Side chains at the interface of a minibinder and a DUF1905 protein

Our target is a DUF1905 domain-containing protein from Alphaproteobacteria. The site is a set of strands bearing aromatic side chains, bordered by loops rich in lysine.

Here is the target's sequence: MHRHQNQEFKDTPHHGAYSNKISRTGAKMDTLEYEFEGEVWLWSGKKTDWWFITMPQDMSDHAQYFTKHAQRGFKSLKVNARIGSSEWQTSIFPSKARKSYLLPVKKAIRDAEGVEVGKTKKVKVTVLGL

And here is our starting design, a helical minibinder of 86 residues: MTKYEVLEQIIAAITLFEDGDIEEAELMLESVIDKIISFNVSIKESEVLEIVEKNGGGEKFLRRLKRKSKKAYNELMDIINKYSIQ

This is the structural model for those sequences.
Amino acid sequence: MHRHQNQEFKDTPHHGAYSNKISRTGAKMDTLEYEFEGEVWLWSGKKTDWWFITMPQDMSDHAQYFTKHAQRGFKSLKVNARIGSSEWQTSIFPSKARKSYLLPVKKAIRDAEGVEVGKTKKVKVTVLGL
Amino acid sequence: MTKYEVLEQIIAAITLFEDGDIEEAELMLESVIDKIISFNVSIKESEVLEIVEKNGGGEKFLRRLKRKSKKAYNELMDIINKYSIQ
């Protein structure tokens, strides 16, 4: 997959610069953006299910590293997410079990973009509040 | 069902609430309680309190939670006080 973020980490995953928007003047805020295809899965409850897409572990590690100064322990990150033509603000949150961030996908997005359990979806995640 | 899966669901509920998805947060916390009971999951009170501190700011978060959803507040306090161990 050409959009896999590993190609942008030349030395180590802890040092990657990846923002398309890094200013030539150096005065503008860096951005953290990730594009990936992620598998859609459910967390089932008695009354309803919750739908998630798992962010790849290497990209999750990168995001955690570059936001670590503001975080201690189990802290969610505010993001802008895009699937197809749908774009919305939400948060990704850490999963120790999956060693990754999880992106919740609400019903309006699932319906608009035809998201299906067990399939993959192309996702863009941009971390906010850097 | 492991304790780490339960703890991440508590994080998910706080995250949903902070994003304004209050009813979804209520349903998530209800599901957390059900899974703790059904799978006899052992989680520590300190682990839940750490999650509250890190993801919402502790007492400020709890006041905000109670103001916006008494149901979610009661569910979270039940997890802390009734369904967690020391």
């Amino acid at each position: 997959m050409h959009r896999h973020q590993n190609q942008e980490f030349k030395d180590t995953p802890h040092h990657g610069a990846y923002s398309n928007k890094i200013s030539r003047t150096g005065a503008k805020m860096d951005t953290l953006e990730y594009e990936f295809e992620g598998e859609v899965w459910l967390w089932s409850g008695k009354k309803t299910d919750w739908w998630f897409i798992t962010m790849p572990q290497d990209m999750s590690d990168h995001a955690q590293y570059f936001t670590k100064h503001a975080q201690r322990g189990f802290k969610s990150l505010k993001v802008n997410a895009r699937i197809g033509s749908s774009e919305w603000q939400t948060s990704i949150f850490p999963s120790k079990a999956r060693k990754s961030y999880l992106l919740p996908v609400k019903k309006a997005i699932r319906d608009a973009e035809g998201v299906e359990v067990g399939k993959t979806k192309k996702v863009k995640v941009t971390v906010l509040g850097l | 069902m492991t304790k780490y899966e339960v703890l991440e669901q508590i994080i998910a509920a706080i995250t949903l609430f902070e994003d304004g998805d209050i009813e979804e947060a209520e349903l998530m916390l209800e599901s957390v309680i059900d899974k703790i009971i059904s799978f006899n999951v052992s989680i520590k009170e300190s682990e839940v309190l750490e999650i509250v501190e890190k993801n919402g700011g502790g007492e400020k978060f709890l006041r905000r939670l109670k103001r916006k959803s008494k149901k979610a507040y009661n569910e979270l306090m039940d997890i802390i006080n009734k369904y967690s161990i020391q």

Every structure and effect here is predicted, and none rests on a binding measurement. Each candidate makes one mutation in the binder, building on the best design so far, and is compared with that design.

We begin on helix 1 with p.Asp19Ile. The aspartate forms a salt bridge with target Lys78, hydrogen bonds to Ser91 and rests against Thr90. This candidate is predicted to bind far worse. It cannot be placed reliably on the target, probably because isoleucine supplies neither the charge nor the hydrogen bonds.

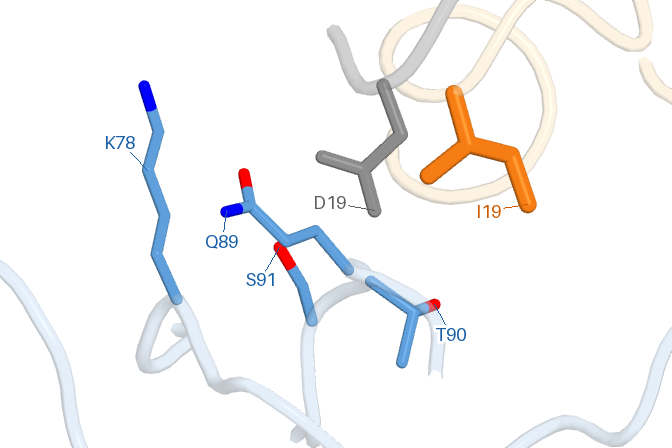
The p.Asp19Ile mutation, with the old side chain in gray, the new one in orange, and target Lys78, Thr90 and Ser91 in blue. Each close-up shows one of several predicted models, with close polar atoms joined by dashes; some don't hold up in repeat predictions, and the text doesn't count them.

On helix 2, p.Met28Arg replaces a methionine lying against target Trp43 and Trp50. Predicted affinity is much lower. Arginine keeps only the Trp50 contact, suggesting that a nonpolar chain fits this tryptophan pair better than a charged one.

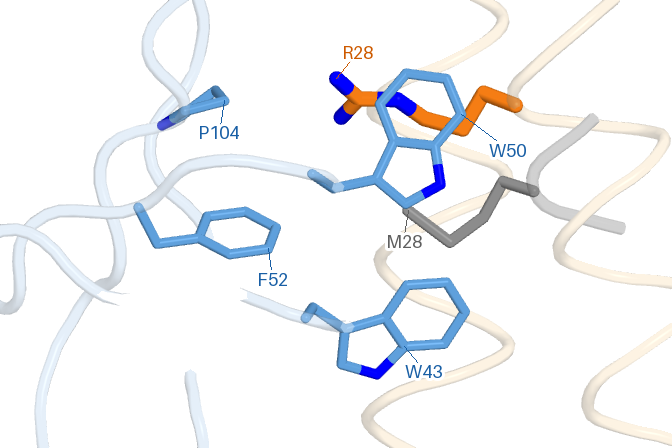
The p.Met28Arg mutation beside target Trp43, Trp50, Phe52 and Pro104.

Now consider p.Ala12Tyr, on helix 1, where alanine touches target Phe93. The candidate outperforms the starting design in silico by a wide margin. Tyrosine reaches target Trp43, Trp50, Phe52, Phe93 and Pro104, so its ring probably fills a hydrophobic hollow that a methyl group leaves open. Some contacts elsewhere disappear, including that of binder Ile11 with target Phe74. We carry Tyr12 forward.

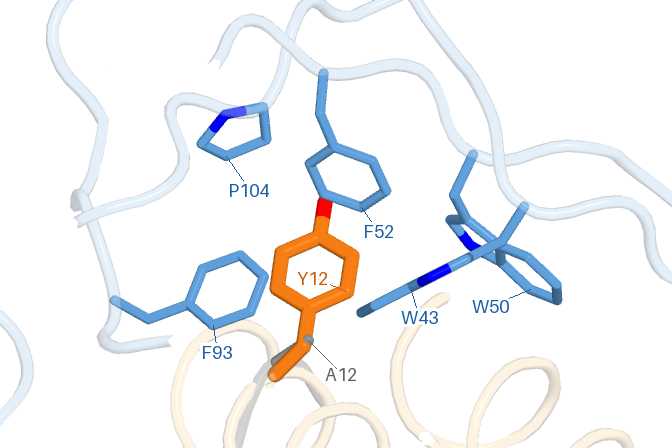
The p.Ala12Tyr mutation among target Trp43, Trp50, Phe52, Phe93 and Pro104.

On helix 3, p.Lys54Glu reverses the charge of a residue that only grazes target Phe74 and Lys75. Predicted binding is essentially unchanged. The glutamate's backbone hydrogen bonds to the backbone of target Phe74, an interaction that needs no particular side chain.

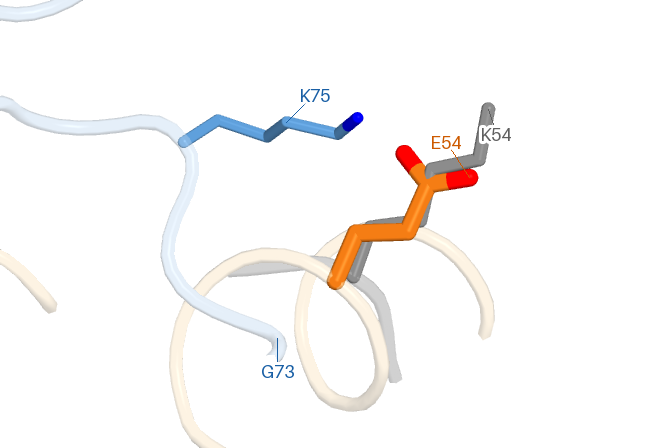
The p.Lys54Glu mutation near target Gly73 and Lys75.

With p.Gln9Ala we shorten a helix 1 side chain that leans on target Trp43. This candidate is predicted to bind about as well. Alanine still touches the tryptophan, so the amide appears dispensable.

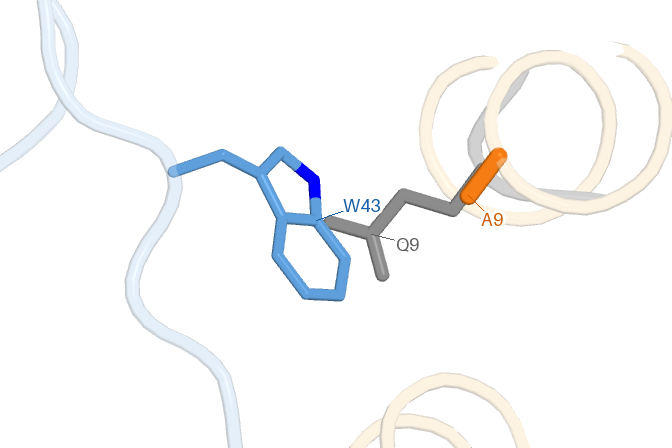
The p.Gln9Ala mutation beside target Trp43.

Next door, p.Glu8Asp alters a glutamate that contacts target Trp43 and hydrogen bonds to Ser95. Predicted binding is improved. Aspartate retains those interactions, touches target Lys96 and adds hydrogen bonds to the backbone of Lys96 and Ala97. Binder Tyr4 and Leu7 also settle against that loop. Being one methylene shorter seems to put the carboxylate where the loop can engage it. The best design so far now carries p.Glu8Asp + p.Ala12Tyr.

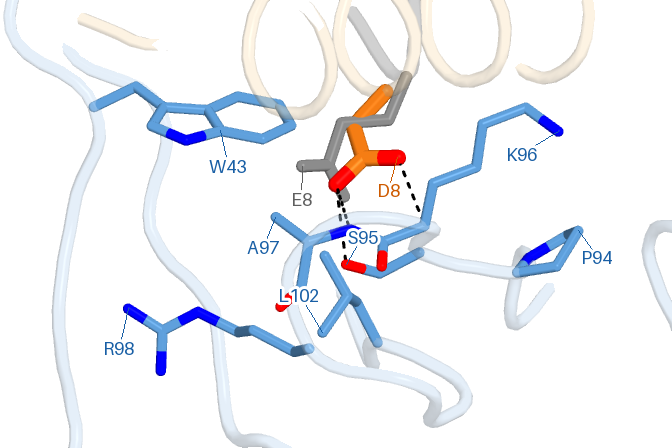
The p.Glu8Asp mutation with target Trp43, Ser95, Lys96 and Ala97.

The mutation p.Tyr12Phe removes the hydroxyl from the ring nestled among the target's aromatic residues and Pro104. Predicted affinity stays about level. Phenylalanine meets all the same partners, which suggests that the ring does the work.

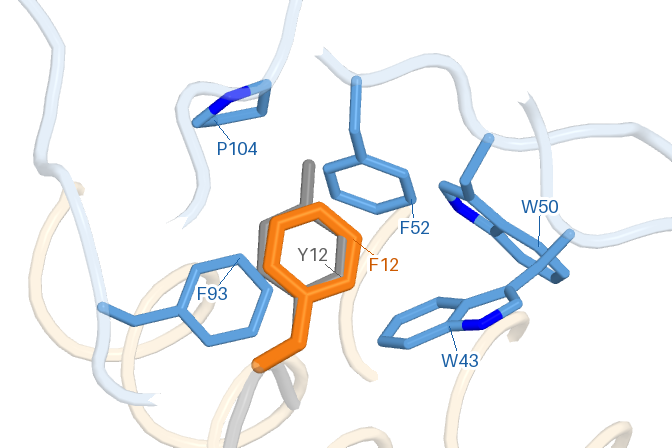
The p.Tyr12Phe mutation among target Trp43, Trp50, Phe52, Phe93 and Pro104.

Back on helix 2, p.Lys35His replaces a lysine that hydrogen bonds to the backbone of target Ser44. In silico, the candidate roughly matches the best design so far. Histidine makes the same bond, so either side chain apparently serves.

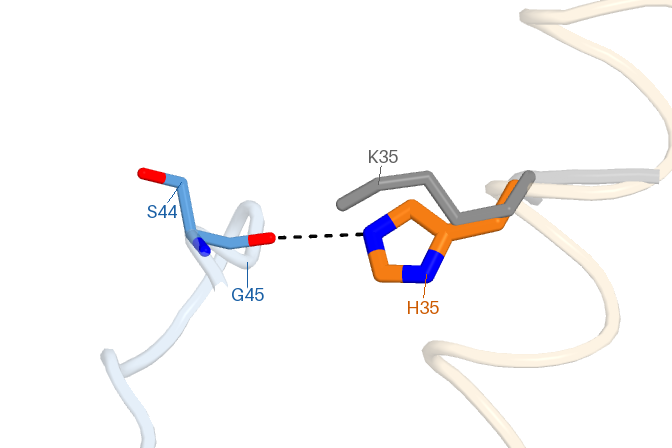
The p.Lys35His mutation near target Ser44 and Gly45.

In p.Lys54Leu we exchange a lysine that, in the best design so far, shares a backbone hydrogen bond with target Phe74. There is no real change in predicted binding. Leucine merely brushes target Arg72 and Lys75, and the bond is gone, implying that it contributes little.

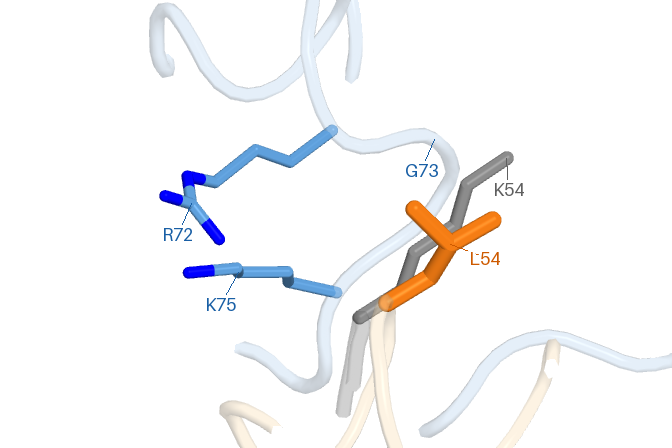
The p.Lys54Leu mutation near target Arg72, Gly73 and Lys75.

What about p.Asp8Asn? The aspartate hydrogen bonds to target Ser95 and the backbone of Lys96 and Ala97. With the amide, predicted affinity is far lower. The binder shifts, Asn8 lies against target Phe93, and new salt bridges from binder Asp19 and Asp21 to target Lys106 do not compensate. Asparagine has similar length but loses the charge and trades an acceptor for a donor. Taken with the glutamate result, this suggests that the loop prefers a side chain both short and acidic.

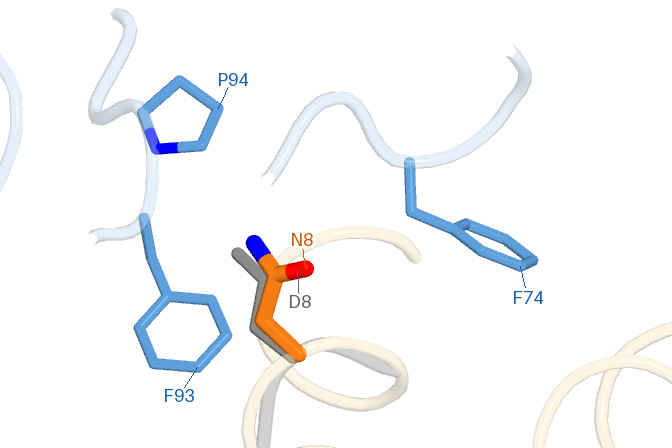
The p.Asp8Asn mutation, with the old binder laid onto the new pose, near target Phe74, Phe93 and Pro94.

Over on helix 5, p.Glu75Phe changes a residue with no consistent target contact. Predicted binding is about the same. Phenylalanine finds no steady partner either, presumably because it sits outside the interface.

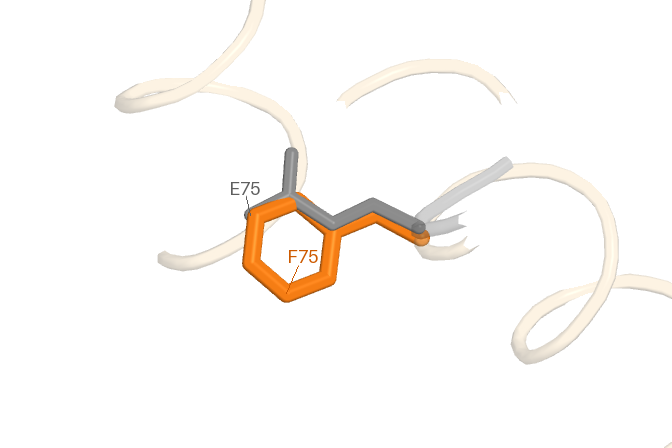
The p.Glu75Phe mutation, with no target residue close enough to draw.

Near the start of helix 1, p.Tyr4Phe modifies a ring resting on target Lys96 and Ala97. The two designs perform alike in silico. Both contacts persist, so the hydroxyl seems unnecessary.

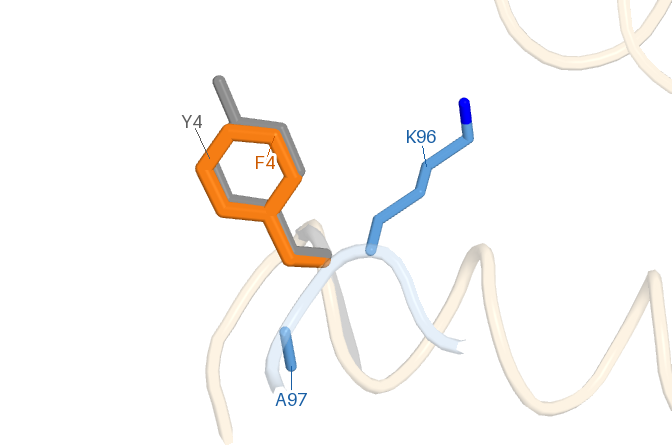
The p.Tyr4Phe mutation beside target Lys96 and Ala97.

The helix 2 mutation p.Glu24Val replaces a glutamate that both touches and hydrogen bonds to target Trp50. Predicted binding is sharply reduced, and no dependable arrangement of the complex emerges. The carboxylate probably accepts a bond from the indole NH, which the short, nonpolar valine cannot do.

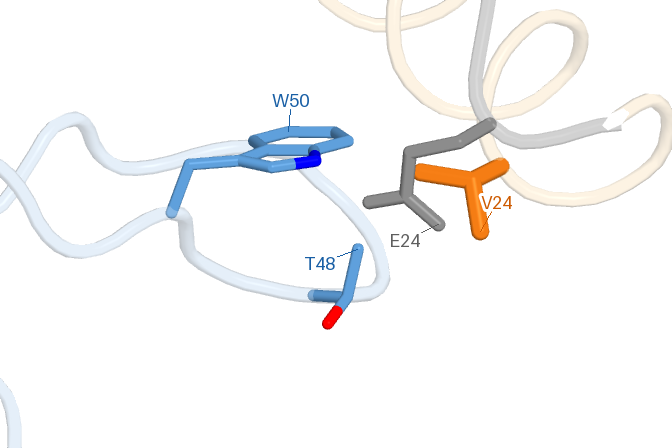
The p.Glu24Val mutation near target Thr48 and Trp50.

With p.Thr15Asp, on helix 1, we change a threonine that hydrogen bonds to target Ser76 and sits against Phe93. The candidate is predicted to bind worse. It adopts a different pose, in which Asp15 forms a salt bridge with target Lys78 and hydrogen bonds to Ser91. Those are otherwise the partners of binder Asp19, so the added acid may pull the helix out of register.

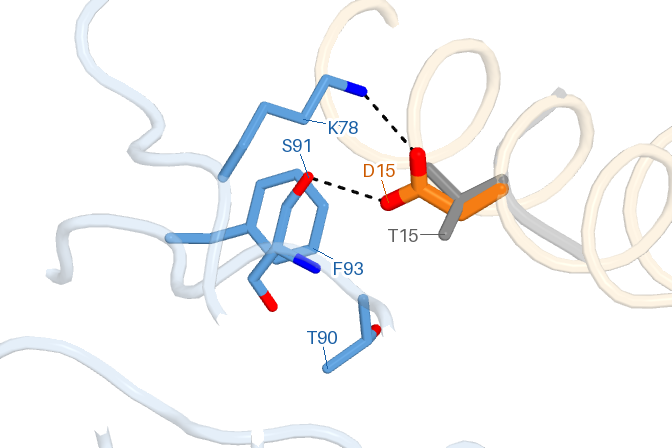
The p.Thr15Asp mutation, with the old binder laid onto the new pose, near target Lys78, Thr90, Ser91 and Phe93.

Now take p.Tyr12Ile, which substitutes a branched chain for the ring contacting target Trp43, Trp50, Phe52, Phe93 and Pro104. It greatly underperforms in silico. Isoleucine misses Trp50 and Pro104, and binder Leu7 and Asp8 no longer rest against target Lys96. Since alanine also fares poorly while phenylalanine matches tyrosine, the hollow appears to need the reach and flat face of a ring.

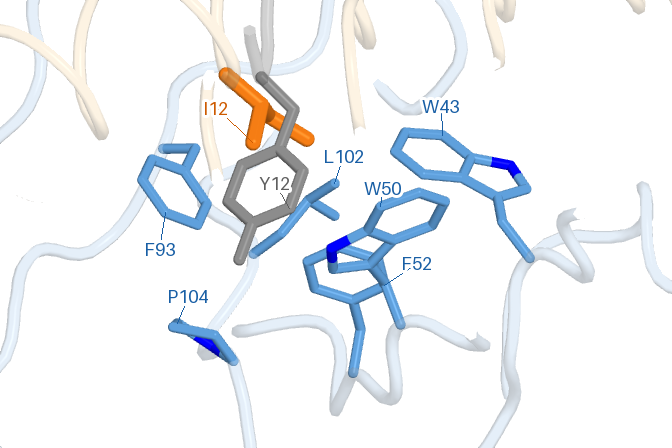
The p.Tyr12Ile mutation among target Trp43, Trp50, Phe52, Phe93 and Pro104.

On helix 2, p.Asp34Lys reverses a charge lying against target Lys46. Predicted affinity hardly moves. The new lysine comes close to target Lys47, where we might expect repulsion, so the contacts do not explain this tolerance.

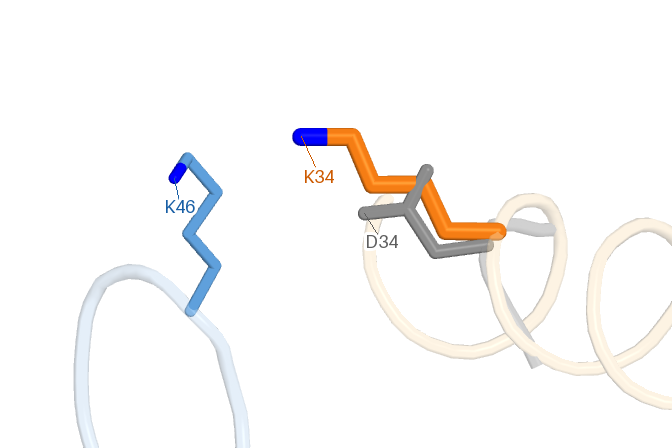
The p.Asp34Lys mutation beside target Lys46.

The mutation p.Tyr4Asn puts a small amide in place of the ring against target Lys96 and Ala97. This candidate is predicted to bind comparably. Asparagine keeps both contacts, suggesting that this position has no need of an aromatic group.

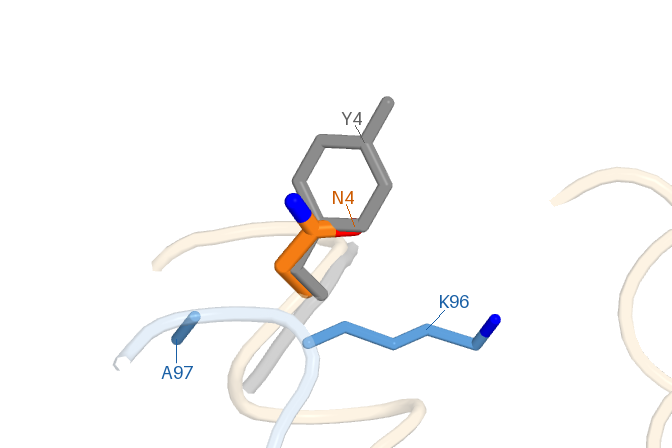
The p.Tyr4Asn mutation beside target Lys96 and Ala97.

With p.Gln9Arg we introduce a positive charge where glutamine meets target Trp43. Predicted binding is effectively unchanged. Arginine touches the tryptophan just as glutamine and alanine do, so the contact probably depends little on the side chain's tip.

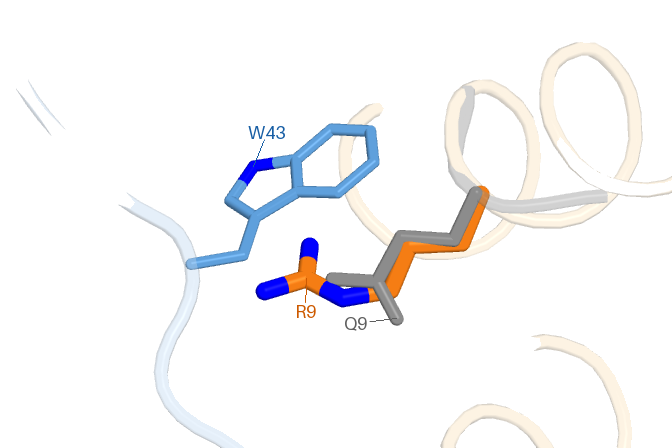
The p.Gln9Arg mutation beside target Trp43.

The best design overall is p.Glu8Asp + p.Ala12Tyr, which has a confidently modelled interface and is predicted to bind far better than the start.

Here is its sequence: MTKYEVLDQIIYAITLFEDGDIEEAELMLESVIDKIISFNVSIKESEVLEIVEKNGGGEKFLRRLKRKSKKAYNELMDIINKYSIQ

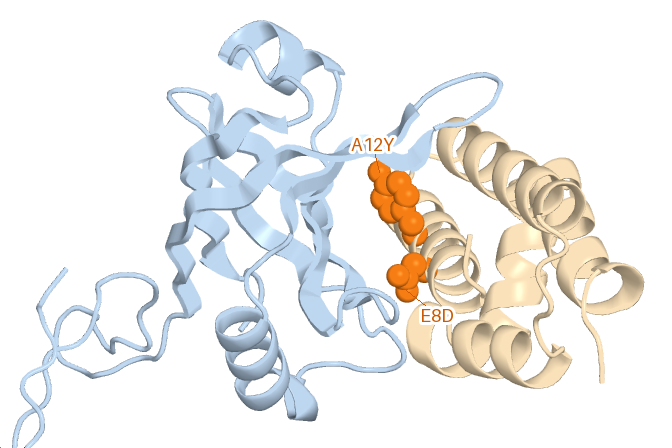
The whole final complex, with the target in pale blue, the binder in pale orange, and binder Asp8 and Tyr12 as orange spheres.

So what does this target want? The predictions favor an aromatic ring at binder position 12, either tyrosine or phenylalanine, with the nonpolar Met28 against target Trp43 and Trp50. Around that core they favor well-placed polar groups: binder Asp8 for target Ser95 and the adjoining loop backbone, Thr15 for target Ser76, Asp19 for target Lys78 and Ser91, and Glu24 for target Trp50.

Binder positions 4, 9, 34, 35, 54 and 75 tolerate the mutations tried, with no predicted gain. What the predictions tell us to avoid in the binder is alanine or isoleucine at 12, arginine at 28, a longer acid or neutral amide at 8, an extra acid at 15, and branched hydrophobic side chains in place of the acids at 19 and 24.